Engineer: What is the target, and where is the site?

Analyst: It is a nitrate reductase from Planctomycetota, possibly just one domain of it. The site spans helices, strands and loops. All structures and binding effects here are predictions from modelled interfaces, not measurements.

Engineer: The target sequence is: MINLFGQKSPRDPDAVLRIKQWAIELLGLGSDVAVTVMQLNCTEEGCPDVETVVGILEPGCQRKFKVFKPLAEVLRDDLEKVVRESIKEQE

The starting nanobody, our first template, is: QVQLVESGGGLVQAGGSLRLSCAASGSTFSNNAMGWYRQAPGKQRELVAAILGTGTTYYADSVKGRFTLSRDNAKNTVYLQMNSLKPEDTAVYYCNVLFSSKYWGQGTQVTVSS

Predicted structure:
Amino acid sequence: MINLFGQKSPRDPDAVLRIKQWAIELLGLGSDVAVTVMQLNCTEEGCPDVETVVGILEPGCQRKFKVFKPLAEVLRDDLEKVVRESIKEQE
Amino acid sequence: QVQLVESGGGLVQAGGSLRLSCAASGSTFSNNAMGWYRQAPGKQRELVAAILGTGTTYYADSVKGRFTLSRDNAKNTVYLQMNSLKPEDTAVYYCNVLFSSKYWGQGTQVTVSS
């Protein structure tokens, strides 16, 4: 949804769908795994004003990836980088 | 639900090779990001190699150049080819889905004698 100044809303449903599809592809997720995408205020020290949180949910288990960008600005490479770093840190 | 079964372990002399298999059964297999892990007695389980849904692979520094991870989607199977084996590679090897599974199987024992 575009506001009066031609800017997309922080809750842009097209961006949500893109990020969900990228997560499904990168992680090879099946239909029994729910994916959530949310833009949240980031209040941590050194963090930008907002962050995008991608949640991977299955019964009794969940995983989160944080991209320190507004939802509309998240690129596929941003998500891939966060996934790669998570694997190296054994999270 | 997807079940993963490890096989291909055994006893081998140092310098030898083994090929581990991780076969998926149950639900539809869809290039799940998965990893091979190992645990030696008295040590913590560590990641050995991983493959993302895109096919991108990662290896622990201790196995780079010696181990190769591959996937056969027609058989719903991921393989870990282990070459130039060392006694330090002795462990129980497990496969698991990287981000959505909490279940560990029995694993497959790899024993490398000097």

Numbering runs sequentially along each chain, with no antibody scheme. The first design mutates the binder from A to D at position 33 in CDR1, L to K at 52 in CDR2 and F to P at 99 in CDR3. Is that neutral for binding?

Analyst: No, it is predicted to be detrimental. In the template, A33 touches target L27 and shares a backbone hydrogen bond with it, L52 rests on target V83 and I87, and F99 lies against target L27, R63, F65, V83 and I87. The variant has no reliable pose. Charges and a proline probably suit this greasy patch poorly, though their effects can't be separated.

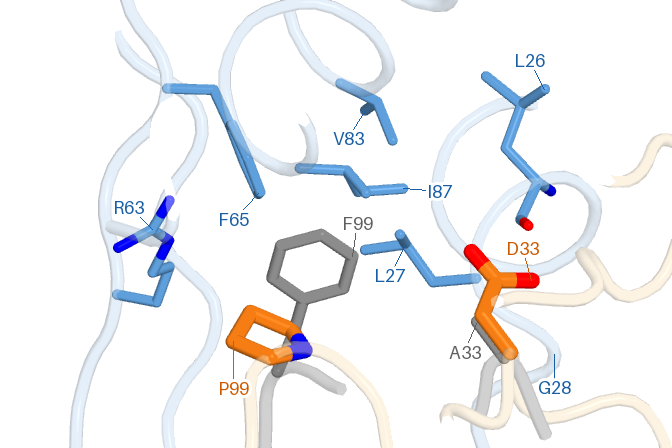
Positions 99 (F to P) and 33 (A to D) are overlaid on the template pose near target L27, F65 and I87, with old side chains gray, new ones orange and target residues blue. The close-ups each come from a single predicted structure, whose polar contacts are dashed; the text counts only contacts that most of the models share.

Engineer: Would it bind better or worse after Y to Q at position 58 in CDR2?

Analyst: Neither, the prediction is similar. Tyrosine leans on target R84 and I87. In a shifted pose, glutamine touches V83 and R84 and hydrogen-bonds to the R84 backbone, perhaps offsetting the lost ring. The template stays.

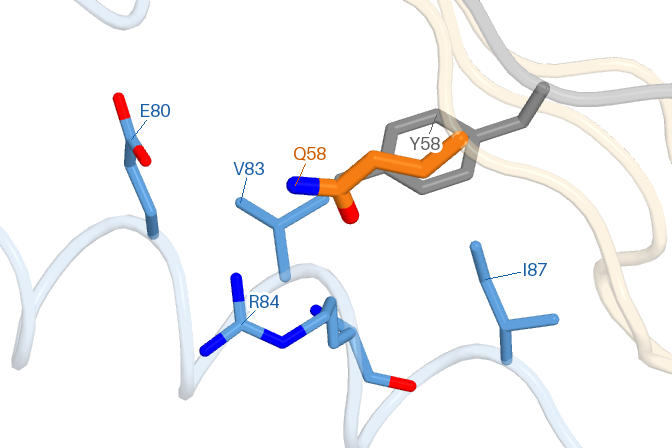
Y to Q at position 58 is shown with target V83, R84 and I87.

Engineer: Is a design with N to K at position 32 in CDR1, L to S at 52 and Y to H at 58 stronger or weaker?

Analyst: Weaker, as modelled, with no dependable pose. Binder N32 only grazes target L27 and G28, but the other mutations shrink side chains covering target I87, which may matter more.

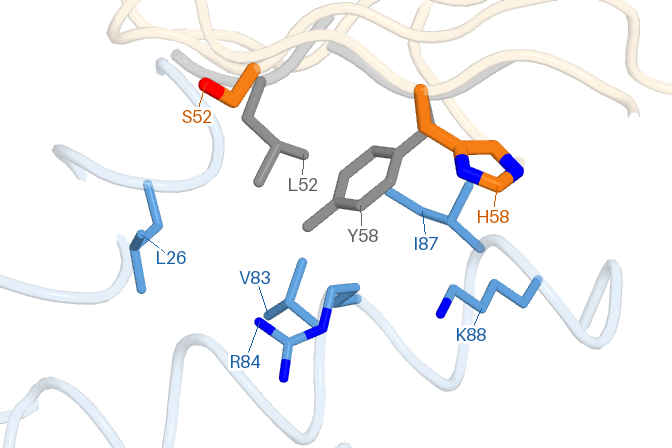
Positions 58 (Y to H) and 52 (L to S) are overlaid on the template pose near target V83, R84 and I87.

Engineer: Is it neutral to combine N to Y at position 32, G to S at 53 in CDR2 and F to L at 99?

Analyst: No, it is computed to hurt, and the pose is uncertain. Binder G53 makes a backbone hydrogen bond with target L26, where a side chain might crowd the fit. Leucine also offers less surface than F99.

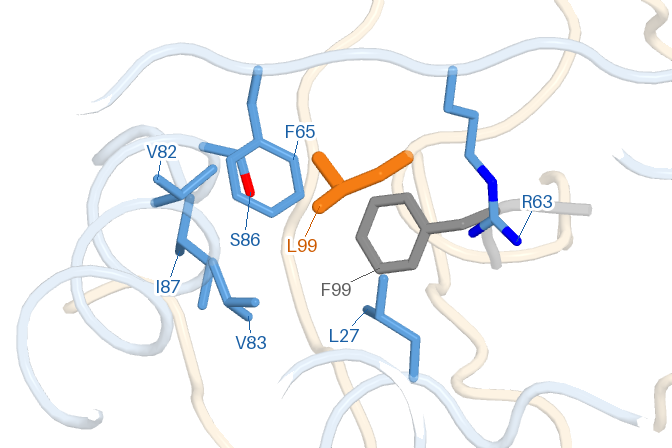
F to L at position 99 is shown with target L27, F65, V83 and I87.

Engineer: Better or worse after A to N at position 33 alone?

Analyst: Worse, the prediction suggests, and no convincing pose emerges. Binder A33 sits backbone to backbone with target L27, so I infer there is little room for a larger, polar side chain.

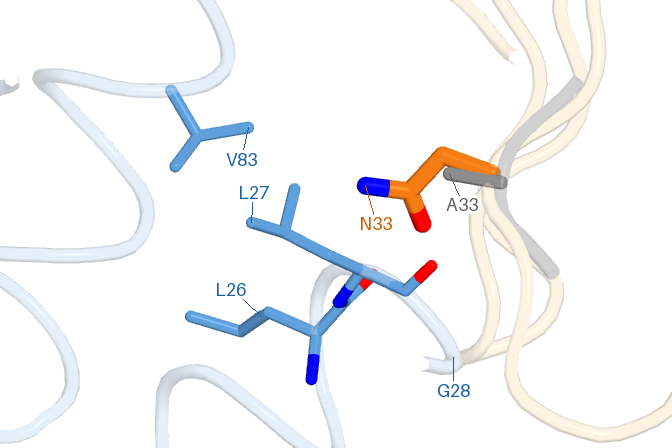
A to N at position 33 is overlaid on the template pose near target L26, L27 and G28.

Engineer: Is G to S at position 53 with F to L at 99 stronger or weaker than the template?

Analyst: Predicted weaker, again without a settled pose. This pair is harmful even without the tyrosine at binder position 32, but either mutation could be responsible.

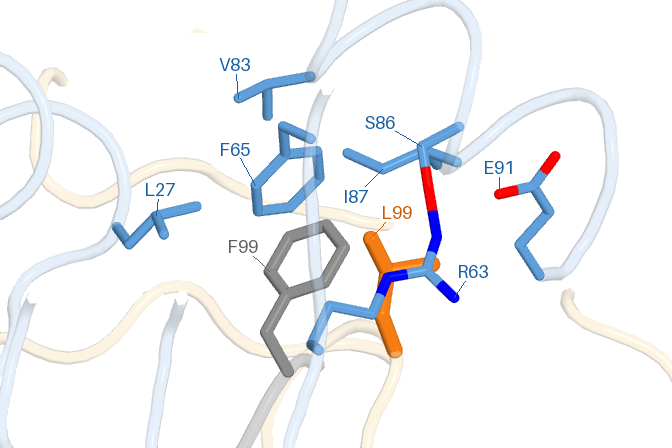
F to L at position 99 is overlaid on the template pose near target L27, F65 and I87.

Engineer: Is L to R at position 98 in CDR3 neutral?

Analyst: No, it is predicted to be beneficial. Leucine touches target I87. Arginine instead lies along target L29, forms a salt bridge with target E58 and makes a backbone hydrogen bond to R63. Its long stem and charged tip seem well matched to a leucine near an acid. Binder Y37, in the framework, also gains a hydrogen bond to the target's I87 backbone. This becomes the template.

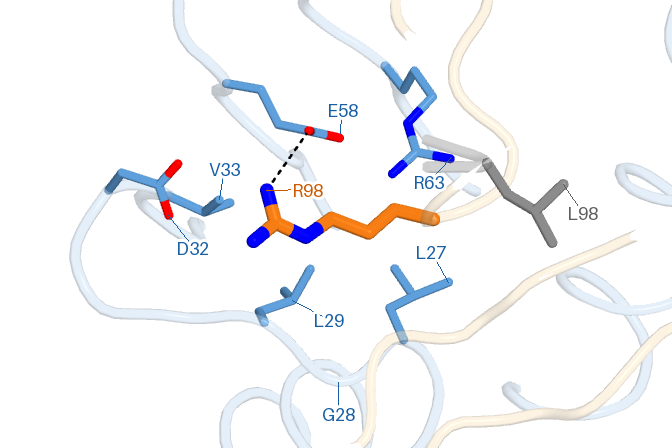
L to R at position 98 is shown with target L29, E58 and R63.

Engineer: Would binding be better or worse after Y to K at position 58 and K to S at 102 in CDR3?

Analyst: Far worse by prediction, with no trustworthy pose. In this template, binder Y58 hydrogen-bonds to target E80 and rests on R84, while binder K102 touches target G60 and C61. Lysine might be repelled by R84, and serine may be too short to replace K102.

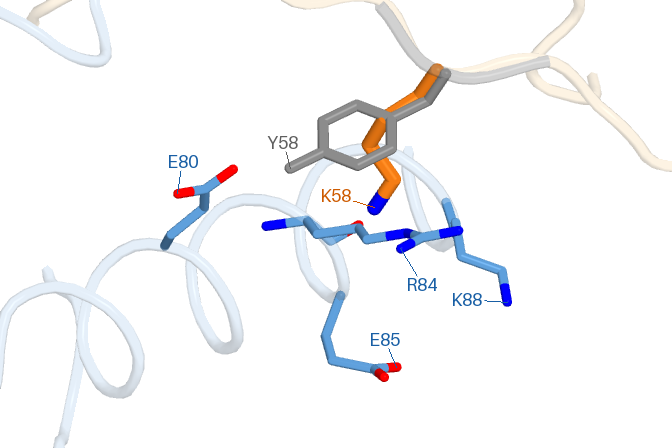
Y to K at position 58 is overlaid on the template pose near target E80, R84 and K88.

Engineer: Stronger or weaker with A to K at position 33, A to M at 50 in CDR2 and Y to K at 103 in CDR3?

Analyst: Much weaker, as computed, and the binder can't be placed reliably. Its A50 just brushes target I87, and its Y103 brushes target E58 and P59. Lysine at 33 fits the idea of crowding against target L27, though methionine could crowd I87 too.

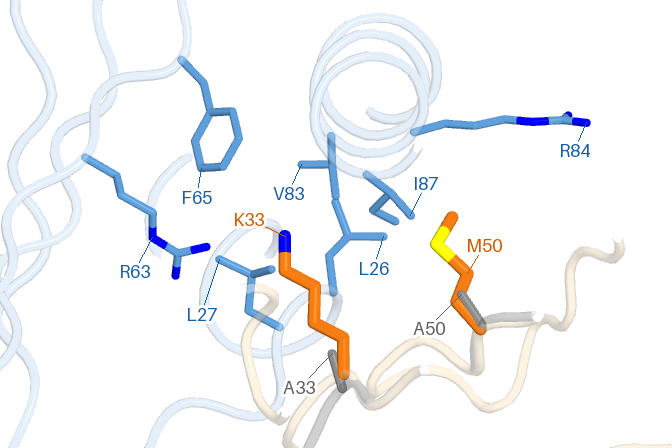
Positions 33 (A to K) and 50 (A to M) are overlaid on the template pose near target L27, V83 and I87.

Engineer: Is it neutral to make N to T at position 31 in CDR1, F to M at 99 and Y to F at 103?

Analyst: No, the prediction is detrimental, and the contacts don't show why. Methionine keeps phenylalanine's contacts with target L27 and I87 and its backbone hydrogen bonds to R63 and Q90. Binder positions 31 and 103 remain peripheral. A flexible chain may simply fit less snugly than a ring.

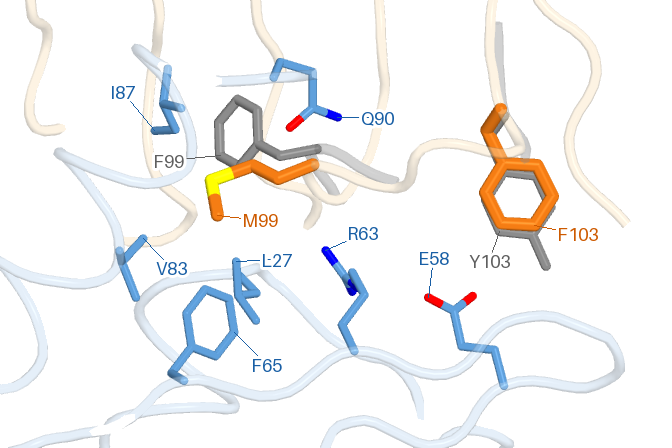
Positions 99 (F to M) and 103 (Y to F) are shown with target L27, E58, R63 and I87.

Engineer: Better or worse after A to G at position 33, Y to L at 58 and Y to F at 103?

Analyst: Neither, predicted binding is similar, so the template stays. Glycine keeps the backbone bond to target L27, although it and binder F99 stop packing there. Leucine gives up the hydrogen bond to target E80 but covers I87 as well as R84. F103 still hardly reaches the target. Losses and gains may cancel.

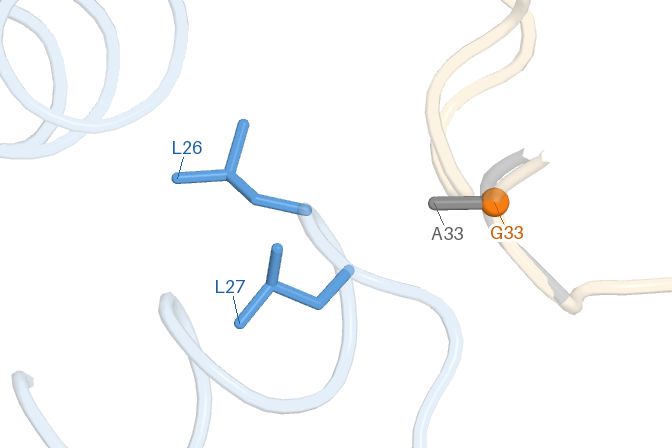
A to G at position 33 is shown with target L26 and L27.

Engineer: Is F to L at position 99 with Y to W at 103 a stronger or weaker binder?

Analyst: Weaker, as modelled. Leucine retains target I87 and the bond to R63 but loses L27 and Q90, while tryptophan remains at the margin. Binder T54 also loses a backbone hydrogen bond with target E25. The contact changes point toward position 99.

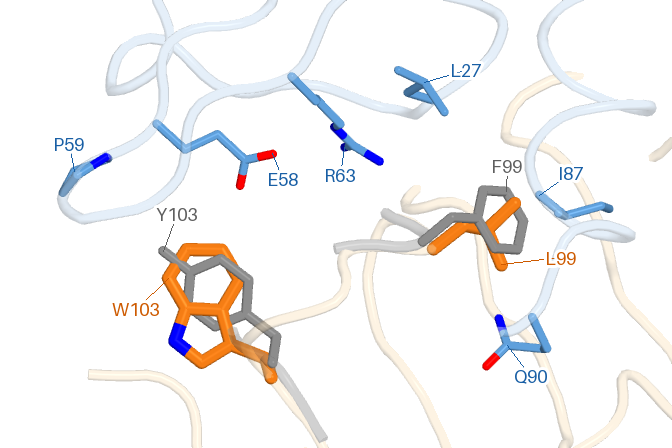
Positions 99 (F to L) and 103 (Y to W) are shown with target L27, E58, P59 and I87.

Engineer: Are F to V at position 99 and S to R at 101 in CDR3 neutral together?

Analyst: No, they are predicted to be very detrimental, leaving no clear pose. Valine is probably too short to span target L27 and I87. Arginine also adds bulk where binder S101 only skims target C61.

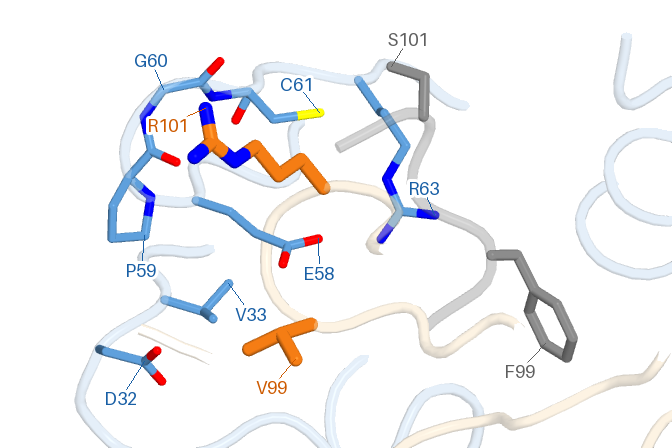
Positions 99 (F to V) and 101 (S to R) are overlaid on the template pose near target E58, C61 and R63.

Engineer: Better or worse after F to I at position 99 alone?

Analyst: Worse, according to the prediction. Like leucine, isoleucine holds target I87 and R63 but loses L27 and Q90, and the bond from binder T54 to target E25 goes too. With the mutation isolated, it appears that being hydrophobic isn't enough here, and the ring's size and shape matter.

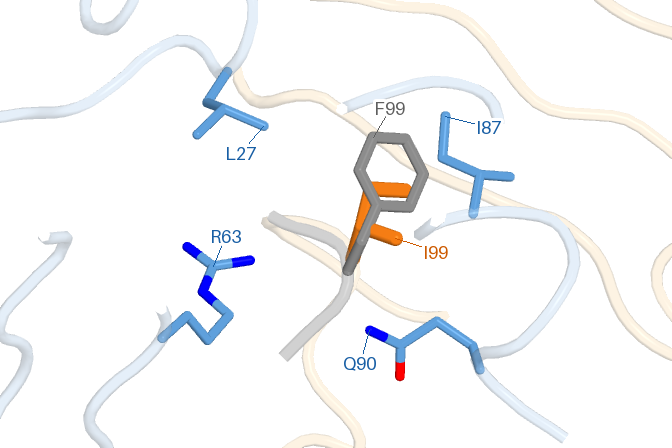
F to I at position 99 is shown with target L27, R63, I87 and Q90.

Engineer: Stronger or weaker with Y to Q at position 58 and S to N at 100 in CDR3?

Analyst: Predicted stronger, so this is the new template. Glutamine trades tyrosine's bond to target E80 for hydrogen bonds to the backbone and side chain of R84, and packs against R84 and I87. Asparagine settles against target C61, which serine only grazes. Glutamine alone is neutral on the starting template, so the gain could come from asparagine, the pairing or the changed background.

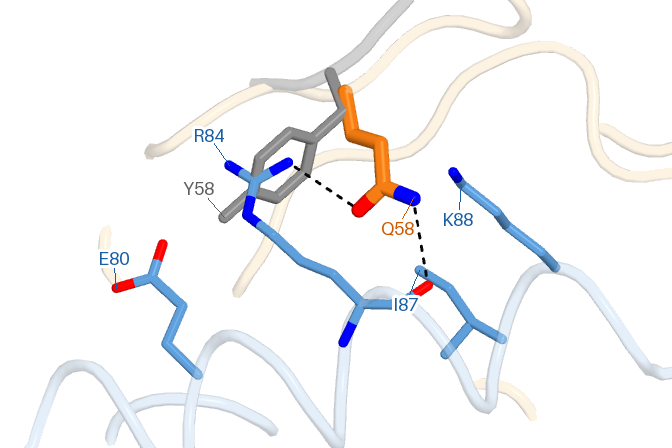
Y to Q at position 58 is shown with target E80, R84 and I87.

Engineer: Is it neutral to combine F to L at position 29 in CDR1, N to R at 32 and R to L at 98?

Analyst: No, it is predicted to be highly beneficial, and it becomes the template. Binder R32 takes over from R98, lying on target L29 and forming the salt bridge with target E58, while leucine at 98 returns to target I87. The pose shifts, and framework Y37 and L47 gain hydrogen bonds with target Q90. Binder position 29 has no steady contact either way. Moving the arginine plausibly serves both the acid and the hydrophobic patch, though no mutation is isolated.

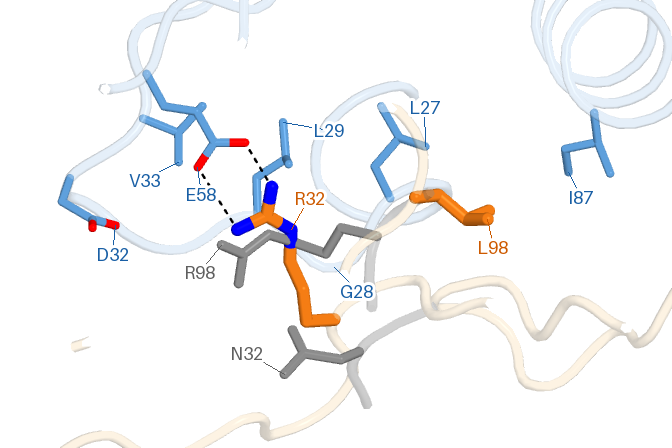
Positions 98 (R to L) and 32 (N to R) are shown with target L29, E58 and I87.

Engineer: Better or worse after N to A at position 31, A to S at 50 and L to V at 98?

Analyst: Worse, as computed. Binder position 31 stays marginal, serine still touches target I87, and valine reaches L27 as well as I87. However, the pose moves, and binder Y37 and L47 lose their hydrogen bonds with target Q90, which may be the cost.

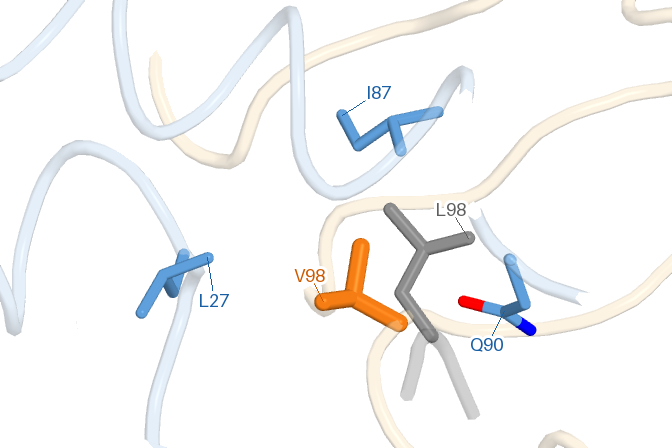
L to V at position 98 is shown with target L27, I87 and Q90.

Engineer: Stronger or weaker with G to I at position 53, Q to S at 58 and L to I at 98?

Analyst: Far weaker in prediction, with no credible pose. Isoleucine at 53 may obstruct the backbone bond to target L26, serine may fall short of target R84, and isoleucine at 98 reshapes a contact with target I87. The damage can't be apportioned.

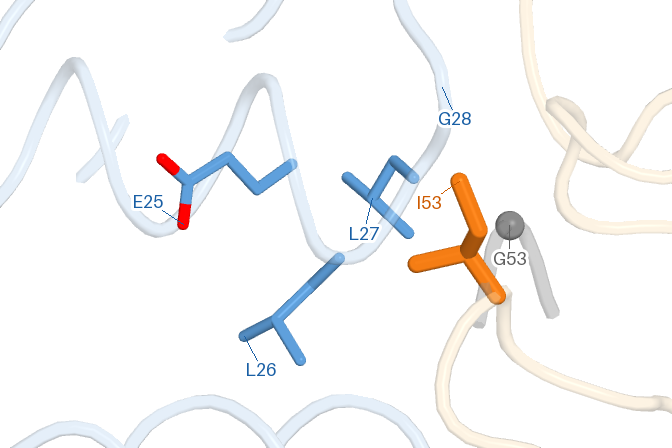
G to I at position 53 is shown with target E25, L26 and L27.

Engineer: Which design is best overall?

Analyst: The one carrying F to L at position 29, N to R at 32, Y to Q at 58 and S to N at 100, with leucine restored at 98. Its modelled interface is confident, and it is predicted to bind far better than the start.

Its sequence is: QVQLVESGGGLVQAGGSLRLSCAASGSTLSNRAMGWYRQAPGKQRELVAAILGTGTTQYADSVKGRFTLSRDNAKNTVYLQMNSLKPEDTAVYYCNVLFNSKYWGQGTQVTVSS

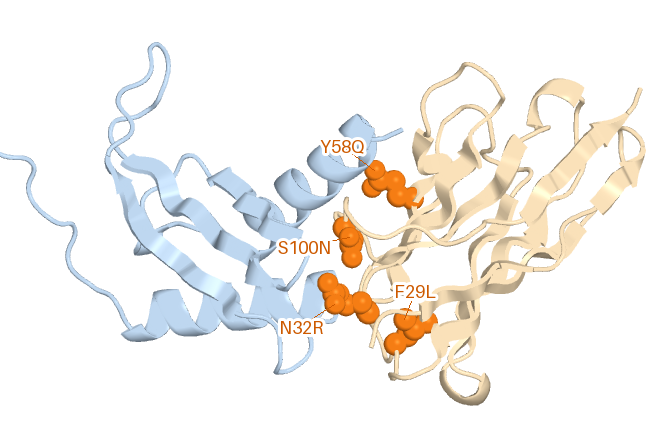
The final complex shows the target in pale blue and the binder in pale orange, with side chains that differ from the start as orange spheres.

Engineer: What does this target want from a binder?

Analyst: The predictions favor hydrophobic cover for target L27, F65, V83 and I87, centered on binder F99, with L47, A50 and L98 around I87. They favor small residues at binder positions 33 and 53, where the backbone pairs with target L27 and L26. At the edges, they favor an arginine reaching target L29 and E58, best placed at 32 in these designs, a glutamine at binder position 58 against target R84, and framework hydrogen bonds to target Q90. They argue against replacing the ring at 99 or enlarging 33 and, less certainly because those mutations come in groups, against adding a side chain at 53 or making 52 polar.